Reading a nanobody interface with a DUF126 protein

The target is a DUF126 domain-containing protein from Alphaproteobacteria, possibly one domain of a longer chain.

Target sequence: MIRARILHGGAAQGEVLALDAPLSFWGAFDPRTGEIIDIHHPQKGVRIAGTILMMRETRGSGTAPGGMAEAIRLGTAPAAIILTKPDINLTIGALVAEVLYGKTCPVLSLDEESYAGLAVEQALAVHADGTITPLPRAVPG

Starting nanobody: QVQLQESGGGLVQAGGSLRLSCAVSGITFSTLDMYWYRQAPGKQRELVAIIHVGGDIYYADSAKGRFTISRDNTKNTVYLQMDNLKPEDTAVYYCNALTATETYWGQGTQVTVSS

Here is the predicted structure of the unmutated complex.
């Protein structure tokens, strides 16, 4: 049982999308489609909407809270975000979206060992107490 | 204790419709986000739709425009209305919920769409 540091709370589950490079929510991601649009990102064209997005850190600027909140408002944001390096801009974006729009996107951080162990899973459940558990590829039982 | 019981599956021709139900007992239903998943033989489990406590809804691309998720808190039941069904929708459909500490699954209901 792995317990994350809660940066912004909530419960979510979804398929893991482990990014090979950091993603900026300013300019590298289209909040209208939920797609990675940066031509230099190794996962360009991949949709992040509804995923458990894993990236060790985000890239770049202090404009990320607006992009994050807008993606949550539009329903194109990840279901949750898991980092190793806590990020205030993503955390503020999630808080703003919850306060203004009533929509929840948990933001969490893990140590490297726990992150690496979960990043290889097909799907995860993020619980409101910060516990993260794998969802198996087939429904149990 | 906590039980999720799906029903409403069956055999239907392409273009047809089915309404799945998932009755929830043993837990306060009104506090749960409810999920529908499906799994075809030999394939990974796929998210279909989510209905959140606050009423927000998410659909996977494969479901948008054809499927409608809804809930009835007085009957502790979540529904999946599936219209314009296609052979690729053939799968076992599962309802699912998570609490602060645990994940619960129904037993599944088979949906088979013939061409």
């Amino acid at each position: 049982m792995i317990r994350a540091r809660i940066l912004h709370g909530g419960a979510a589950q979804g398929e893991v999308l482990a990014l090979d490079a950091p993603l900026s929510f300013w300019g590298a991601f289209d909040p209208r489609t939920g797609e990675i649009i940066d031509i230099h990102h190794p996962q360009k064209g991949v949709r992040i909407a509804g995923t458990i997005l894993m990236m060790r850190e985000t890239r770049g600027s202090g404009t990320a809270p607006g992009g994050m909140a807008e993606a949550i408002r539009l329903g194109t944001a990840p279901a949750a975000i898991i980092l190793t390096k806590p990020d205030i801009n993503l955390t503020i974006g999630a808080l703003v979206a919850e306060v203004l729009y009533g929509k929840t996107c948990p933001v969490l951080s893990l140590d490297e060992e726990s992150y690496a162990g979960l990043a290889v899973e097909q799907a995860l459940a993020v619980h409101a107490d910060g516990t993260i558990t794998p969802l198996p590829r087939a429904v149990p039982g | 204790q906590v039980q999720l019981q799906e029903s409403g599956g069956g055999l239907v021709q392409a273009g047809g419709s089915l309404r799945l139900s998932c009755a929830v007992s043993g837990i306060t239903f009104s506090t749960l986000d409810m999920y529908w998943y499906r799994q075809a033989p030999g394939k990974q489990r796929e998210l279909v739709a989510i209905i959140h406590v606050g009423g927000d809804i998410y659909y996977a691309d494969s479901a948008k425009g054809r499927f409608t998720i809804s809930r009835d808190n007085t009957k502790n039941t979540v529904y999946l209305q599936m219209d314009n069904l296609k052979p690729e929708d053939t799968a076992v459909y599962y309802c699912n919920a998570l609490t602060a500490t645990e994940t619960y699954w129904g037993q599944g209901t088979q949906v088979t769409v013939s061409s």

Every structure and outcome here is computed, with binding judged from predicted interfaces rather than experiments. Numbering runs sequentially along each chain, not by an antibody scheme.

The starting nanobody leans heavily on its framework: Q39, Q44, R45, Y94 and W105 meet the target's loop from P136 to V139. Binder Y35, Y37, N96 and L98 surround target Q13, on a strand, while CDR2 reaches target G50 and K103. Each mutant carries several binder edits and is compared with the reference, the best design so far.

Mutant 1. V53S changes a CDR2 residue with no steady contact. In CDR3, T99S replaces a backbone hydrogen-bond partner of target H127, and A100D an alanine grazing target H127 to D129. Together they are predicted to stabilize the complex, and this becomes the reference. S99 loses its bond, but D100 packs on target A128 and pairs with it backbone to backbone, perhaps anchoring the loop better.

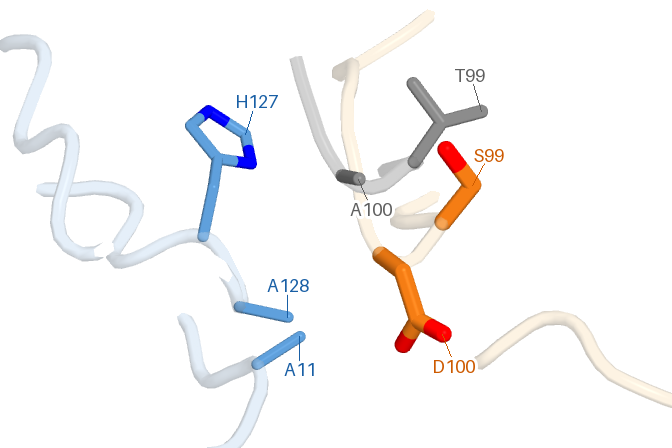
A100D and T99S near target A11, H127 and A128, with old side chains gray, new ones orange and target residues blue. In every panel, a dashed line is a polar contact in that particular model; the text follows the consensus of the predictions, so the two can differ.

Mutant 2. Y35E and L98G replace residues packed on target Q13, D56Y removes a salt bridge to target K103, and T101S alters a light contact with target H127. The mutant is far less likely to bind, by the model, and has no reliable pose. Stripping two large side chains from around Q13 plausibly costs too much packing.

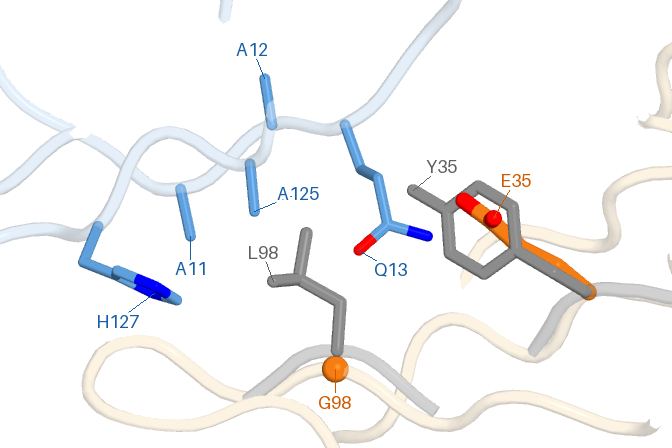
L98G and Y35E overlaid on the reference pose, near target A11 to Q13.

Mutant 3. L98Y enlarges the leucine lying on target A11 to Q13. Y58F and T103S change residues that only brush target A49 and the Q13 area, respectively. A large destabilization is predicted, with no dependable placement. Tyrosine may be too bulky for the leucine's niche.

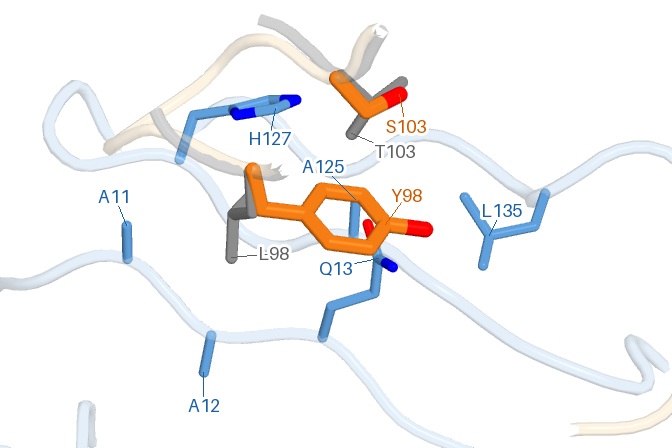
L98Y and T103S overlaid on the reference pose, near target Q13, H127 and L135.

Mutant 4. Y35F takes the hydroxyl off the CDR1 ring against target Q13. In CDR2, H52R replaces a residue without steady contacts, and D56S gives up the bridge to target K103. By the model, binding becomes far more likely, and the mutant is the new reference. F35 still packs on Q13, while R52 hydrogen-bonds to the backbone of target A11, A79 and T104. Arginine's reach may explain the gain, though no mutant isolates it.

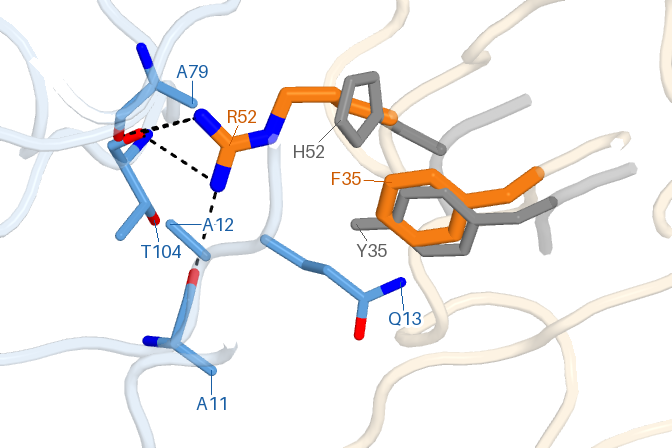
H52R and Y35F near target A11, Q13, A79 and T104.

Mutant 5. I50Q, G54W, S56D and Y59F all lie in CDR2. I50 grazes target Q13 and G50, G54 and S56 graze target K103, and Y59 has no steady partner. The set is predicted to stabilize the complex and is carried forward as the reference. W54 packs on target K103 and T104, and D56 restores the salt bridge. A ring beside the lysine and an acid at its tip seem to outweigh the loss of R52's hydrogen bonds.

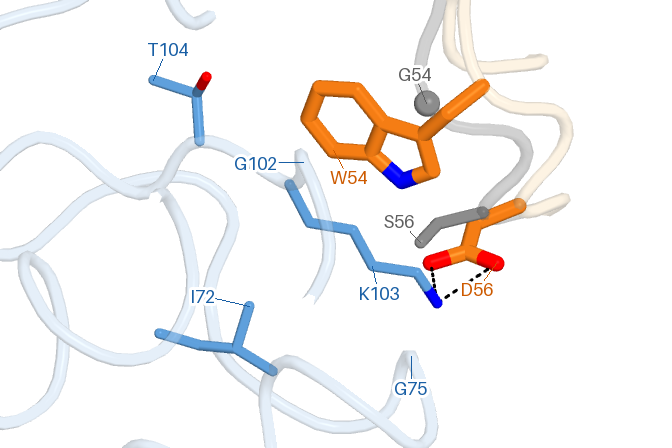
G54W and S56D near target G75, K103 and T104.

Mutant 6. R52G removes a side chain now only skimming the target, and D56G removes the partner of target K103. D100S changes the residue on target A128, and E102Y one barely reaching target H127. Binding is much less likely, by the model, which settles on no pose. Two new glycines may loosen CDR2 as well as costing the bridge.

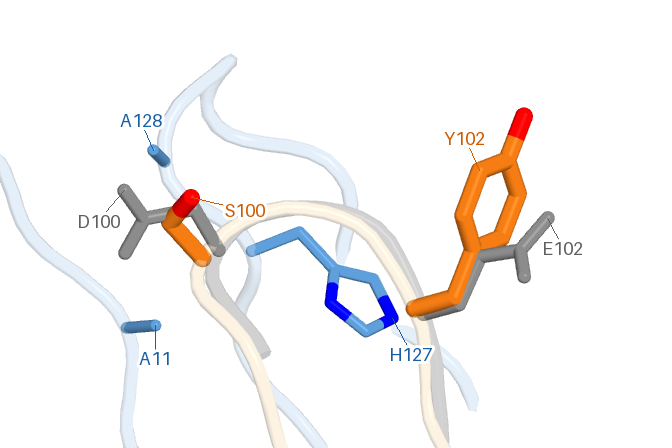
D100S and E102Y overlaid on the reference pose, near target H127 and A128.

Mutant 7. Y58H replaces a ring that now packs on target A49, G50 and G75 and hydrogen-bonds to the G75 backbone. L98E puts an acid where leucine meets target A11 to Q13, and T101M lengthens a residue near target H127. The edits are predicted to destabilize the complex severely, leaving the pose uncertain. Burying charge against alanines is a likely cost.

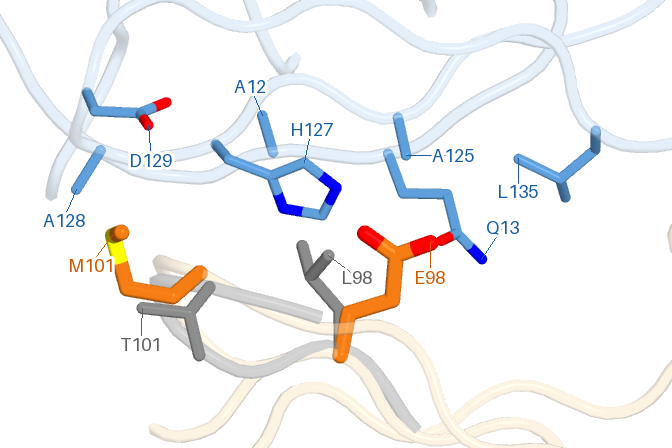
L98E and T101M overlaid on the reference pose, near target A12, Q13 and H127.

Mutant 8. D56E lengthens the acid paired with target K103, L98R replaces the leucine on target A11 to Q13, and D100G strips the side chain on target A128. The mutant is far less likely to bind, by the model, and no trustworthy pose emerges. Positive charge appears no more welcome at position 98 than negative.

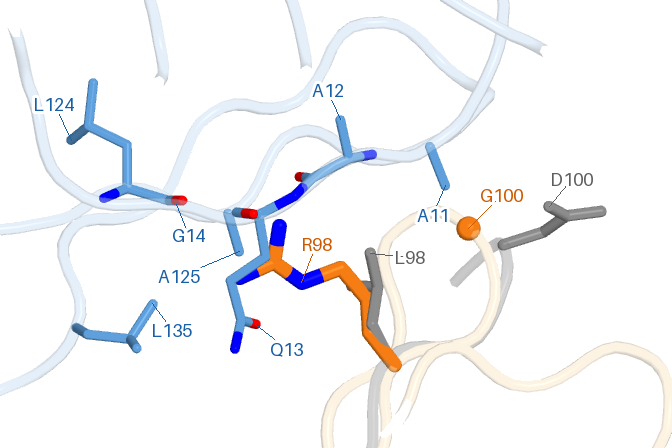
L98R and D100G overlaid on the reference pose, near target A11 to G14.

Mutant 9. F35I and N96D alter a packing partner and a hydrogen-bond partner of target Q13. D100N and E102R change residues at target A128 and H127. Strong destabilization is predicted. I35 still meets Q13, but D96 turns to a salt bridge with target R137, and binder Q39 loses its hold on target A138 and V139. The new charge pair may come at the framework's expense.

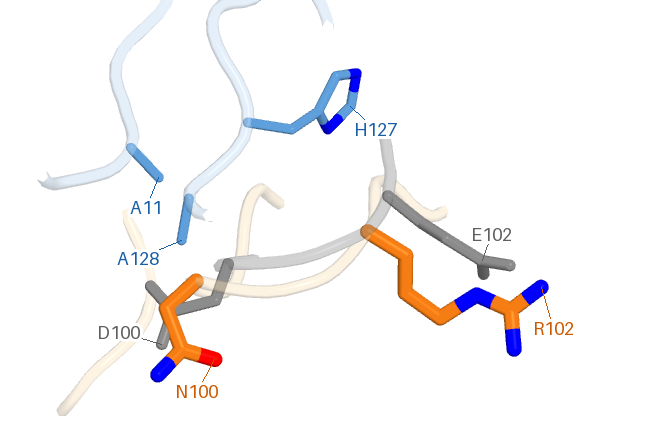
D100N and E102R near target A11, H127 and A128.

Mutant 10. R52Q and E102R change residues that only skim the target, and Y58H replaces the ring on target A49, G50 and G75. Predicted stability is about unchanged, so the reference stays. H58 keeps A49 and G50, while Q52 and R102 remain peripheral. This tolerance suggests that Y58H was not the main problem in mutant 7, nor E102R in mutant 9.

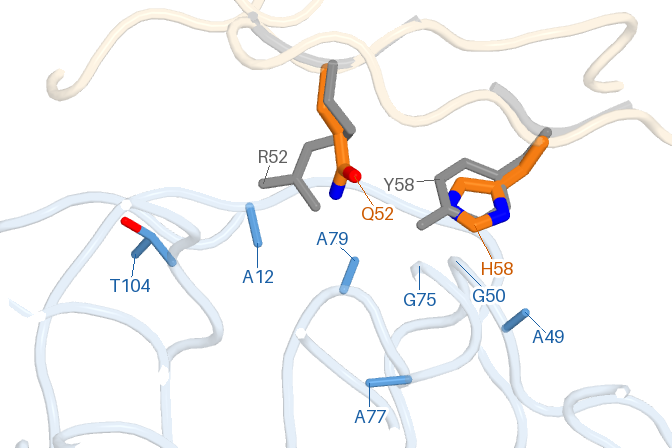
Y58H and R52Q near target A49, G50, G75 and A79.

Mutant 11. F35R and T103R put arginines where one residue packs on target Q13 and another hydrogen-bonds to it. W54Y shrinks the ring on target K103, and Y58F removes the hydroxyl near target G75. By the model, binding is far less likely, and the pose is unresolved. Two long cations probably crowd Q13.

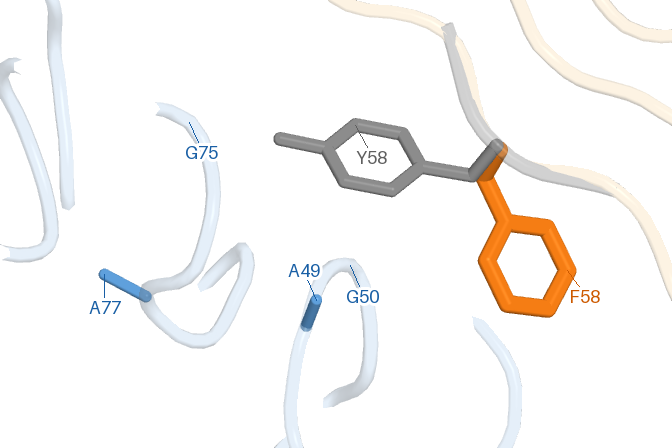
Y58F overlaid on the reference pose, near target A49, G50 and G75.

Mutant 12. W54S removes the ring on target K103, and Y58W enlarges the one on target G50. D100E and T103D alter the contacts with target A128 and Q13. This is predicted to destabilize the complex greatly. The nanobody docks differently, with W58 on target A21, P22 and E57 and D103 bridging to target R59. These contacts probably reflect loss of the original fit.

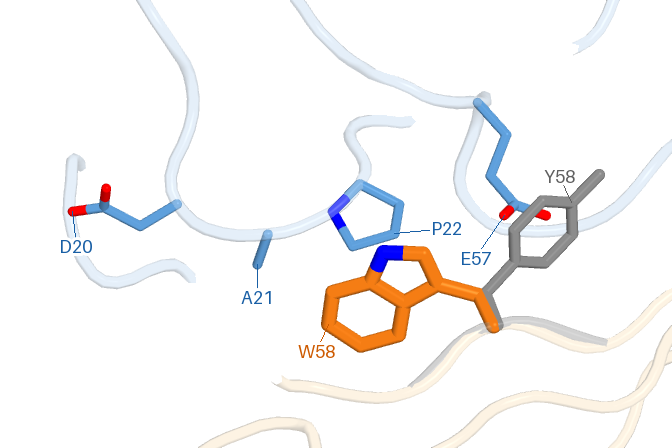
Y58W near target A21, P22 and E57, with the reference binder overlaid on the mutant's pose.

Mutant 13. F35Y and Q50V change residues packing on and grazing target Q13, respectively. W54V shrinks the contact with target K103 and T104, and D100Y replaces the residue on target A128. The mutant is less likely to bind, by the model. Y35 gains a hydrogen bond to the Q13 backbone, but binder T103 loses its bond to Q13. V54 misses T104, and Y100 keeps only the backbone pairing, so reduced packing may be responsible.

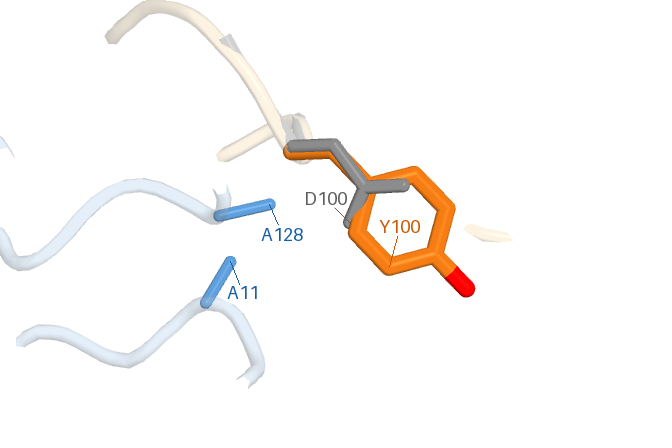
D100Y near target A11 and A128.

Mutant 14. Y58F edits the ring on target G75, L98I the leucine on target A11 to Q13, S99F a light contact with target H127, and T103P a hydrogen-bond partner of Q13. The prediction is a less stable complex. F58 keeps its packing without the hydrogen bond, I98 leaves A11 and A12, and F99 and P103 find no steady partner. Binder D100 also releases target A128, suggesting that CDR3 has shifted.

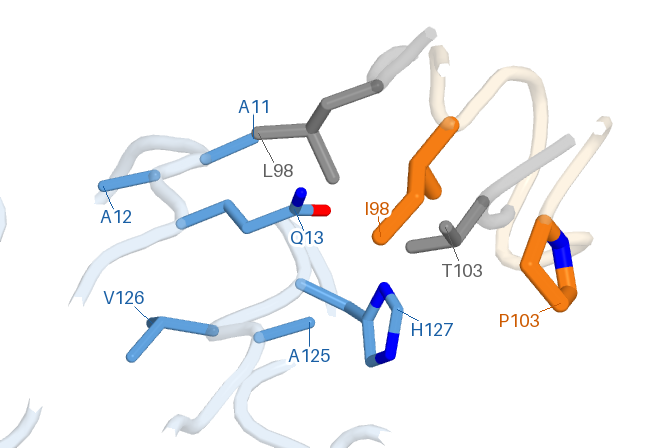
L98I and T103P near target A11 to Q13 and H127.

Mutant 15. Q50I and R52H restore two starting residues at lightly touching positions. W54S removes the ring on target K103 and T104, and D100E lengthens the acid on target A128. Binding is far less likely, by the model, with no credible pose. W54S and D100E also appear in mutant 12, which casts suspicion on both without separating them.

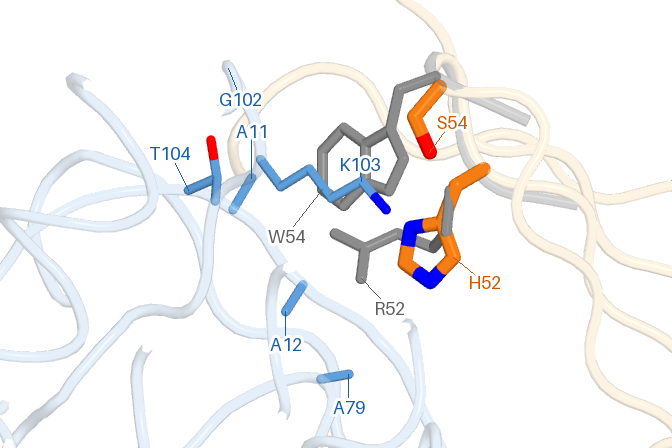
R52H and W54S overlaid on the reference pose, near target A79, K103 and T104.

Mutant 16. D33L replaces a CDR1 acid grazing target A11, while F35T and L98V shrink two residues packed on target Q13. The combination is predicted to destabilize the complex. L33 gains packing on target A12 and Q13, but T35 hardly reaches Q13 and V98 holds only that residue. The added leucine apparently cannot compensate.

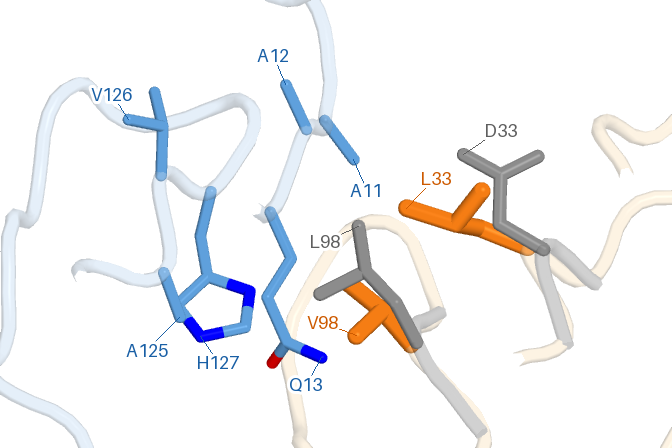
L98V and D33L near target A11 to Q13.

Mutant 17. Y58M replaces the ring on target A49, G50 and G75, while N96L and T103L replace two hydrogen-bond partners of target Q13. A much less stable complex is predicted, without a convincing pose. Leucine side chains cannot satisfy a glutamine amide, which may explain the loss.

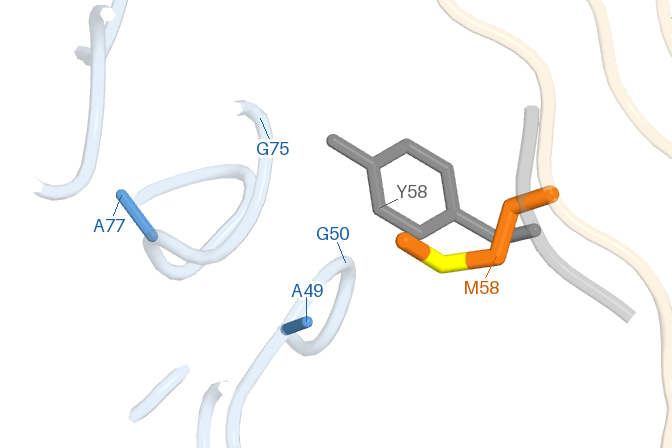
Y58M overlaid on the reference pose, near target A49, G50 and G75.

The best design overall is mutant 5, carrying Y35F, I50Q, H52R, V53S, G54W, Y59F, T99S and A100D. By the model, it is far more likely to bind than the start, and its interface is confidently predicted.

Final nanobody: QVQLQESGGGLVQAGGSLRLSCAVSGITFSTLDMFWYRQAPGKQRELVAQIRSWGDIYFADSAKGRFTISRDNTKNTVYLQMDNLKPEDTAVYYCNALSDTETYWGQGTQVTVSS

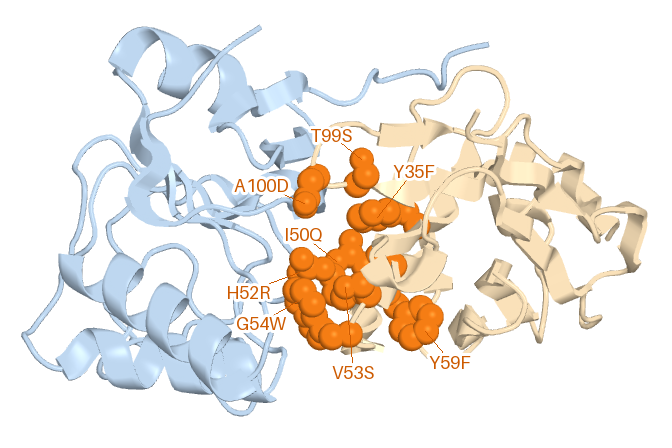
The final complex, with the target pale blue, the binder pale orange and side chains that differ from the start as orange spheres.

What does this target want? Because the edits come in groups, each preference is an inference. The predictions favor enclosing target Q13 with an aromatic ring at binder position 35, leucine at 98, and neutral hydrogen-bonding side chains at Y37, N96 and T103. In CDR2 they favor tryptophan at 54 and aspartate at 56 beside target K103, and a ring at 58 over target A49 and G50. Binder D100 suits target A128, and the unedited framework, notably Q39, Q44, R45 and W105, holds the target's loop from L135 to P140.

Binder positions 52 and 102 look more permissive. The predictions argue against adding charge around target Q13, shrinking binder residues 35 or 54, and replacing L98, since every mutant that does so fares worse.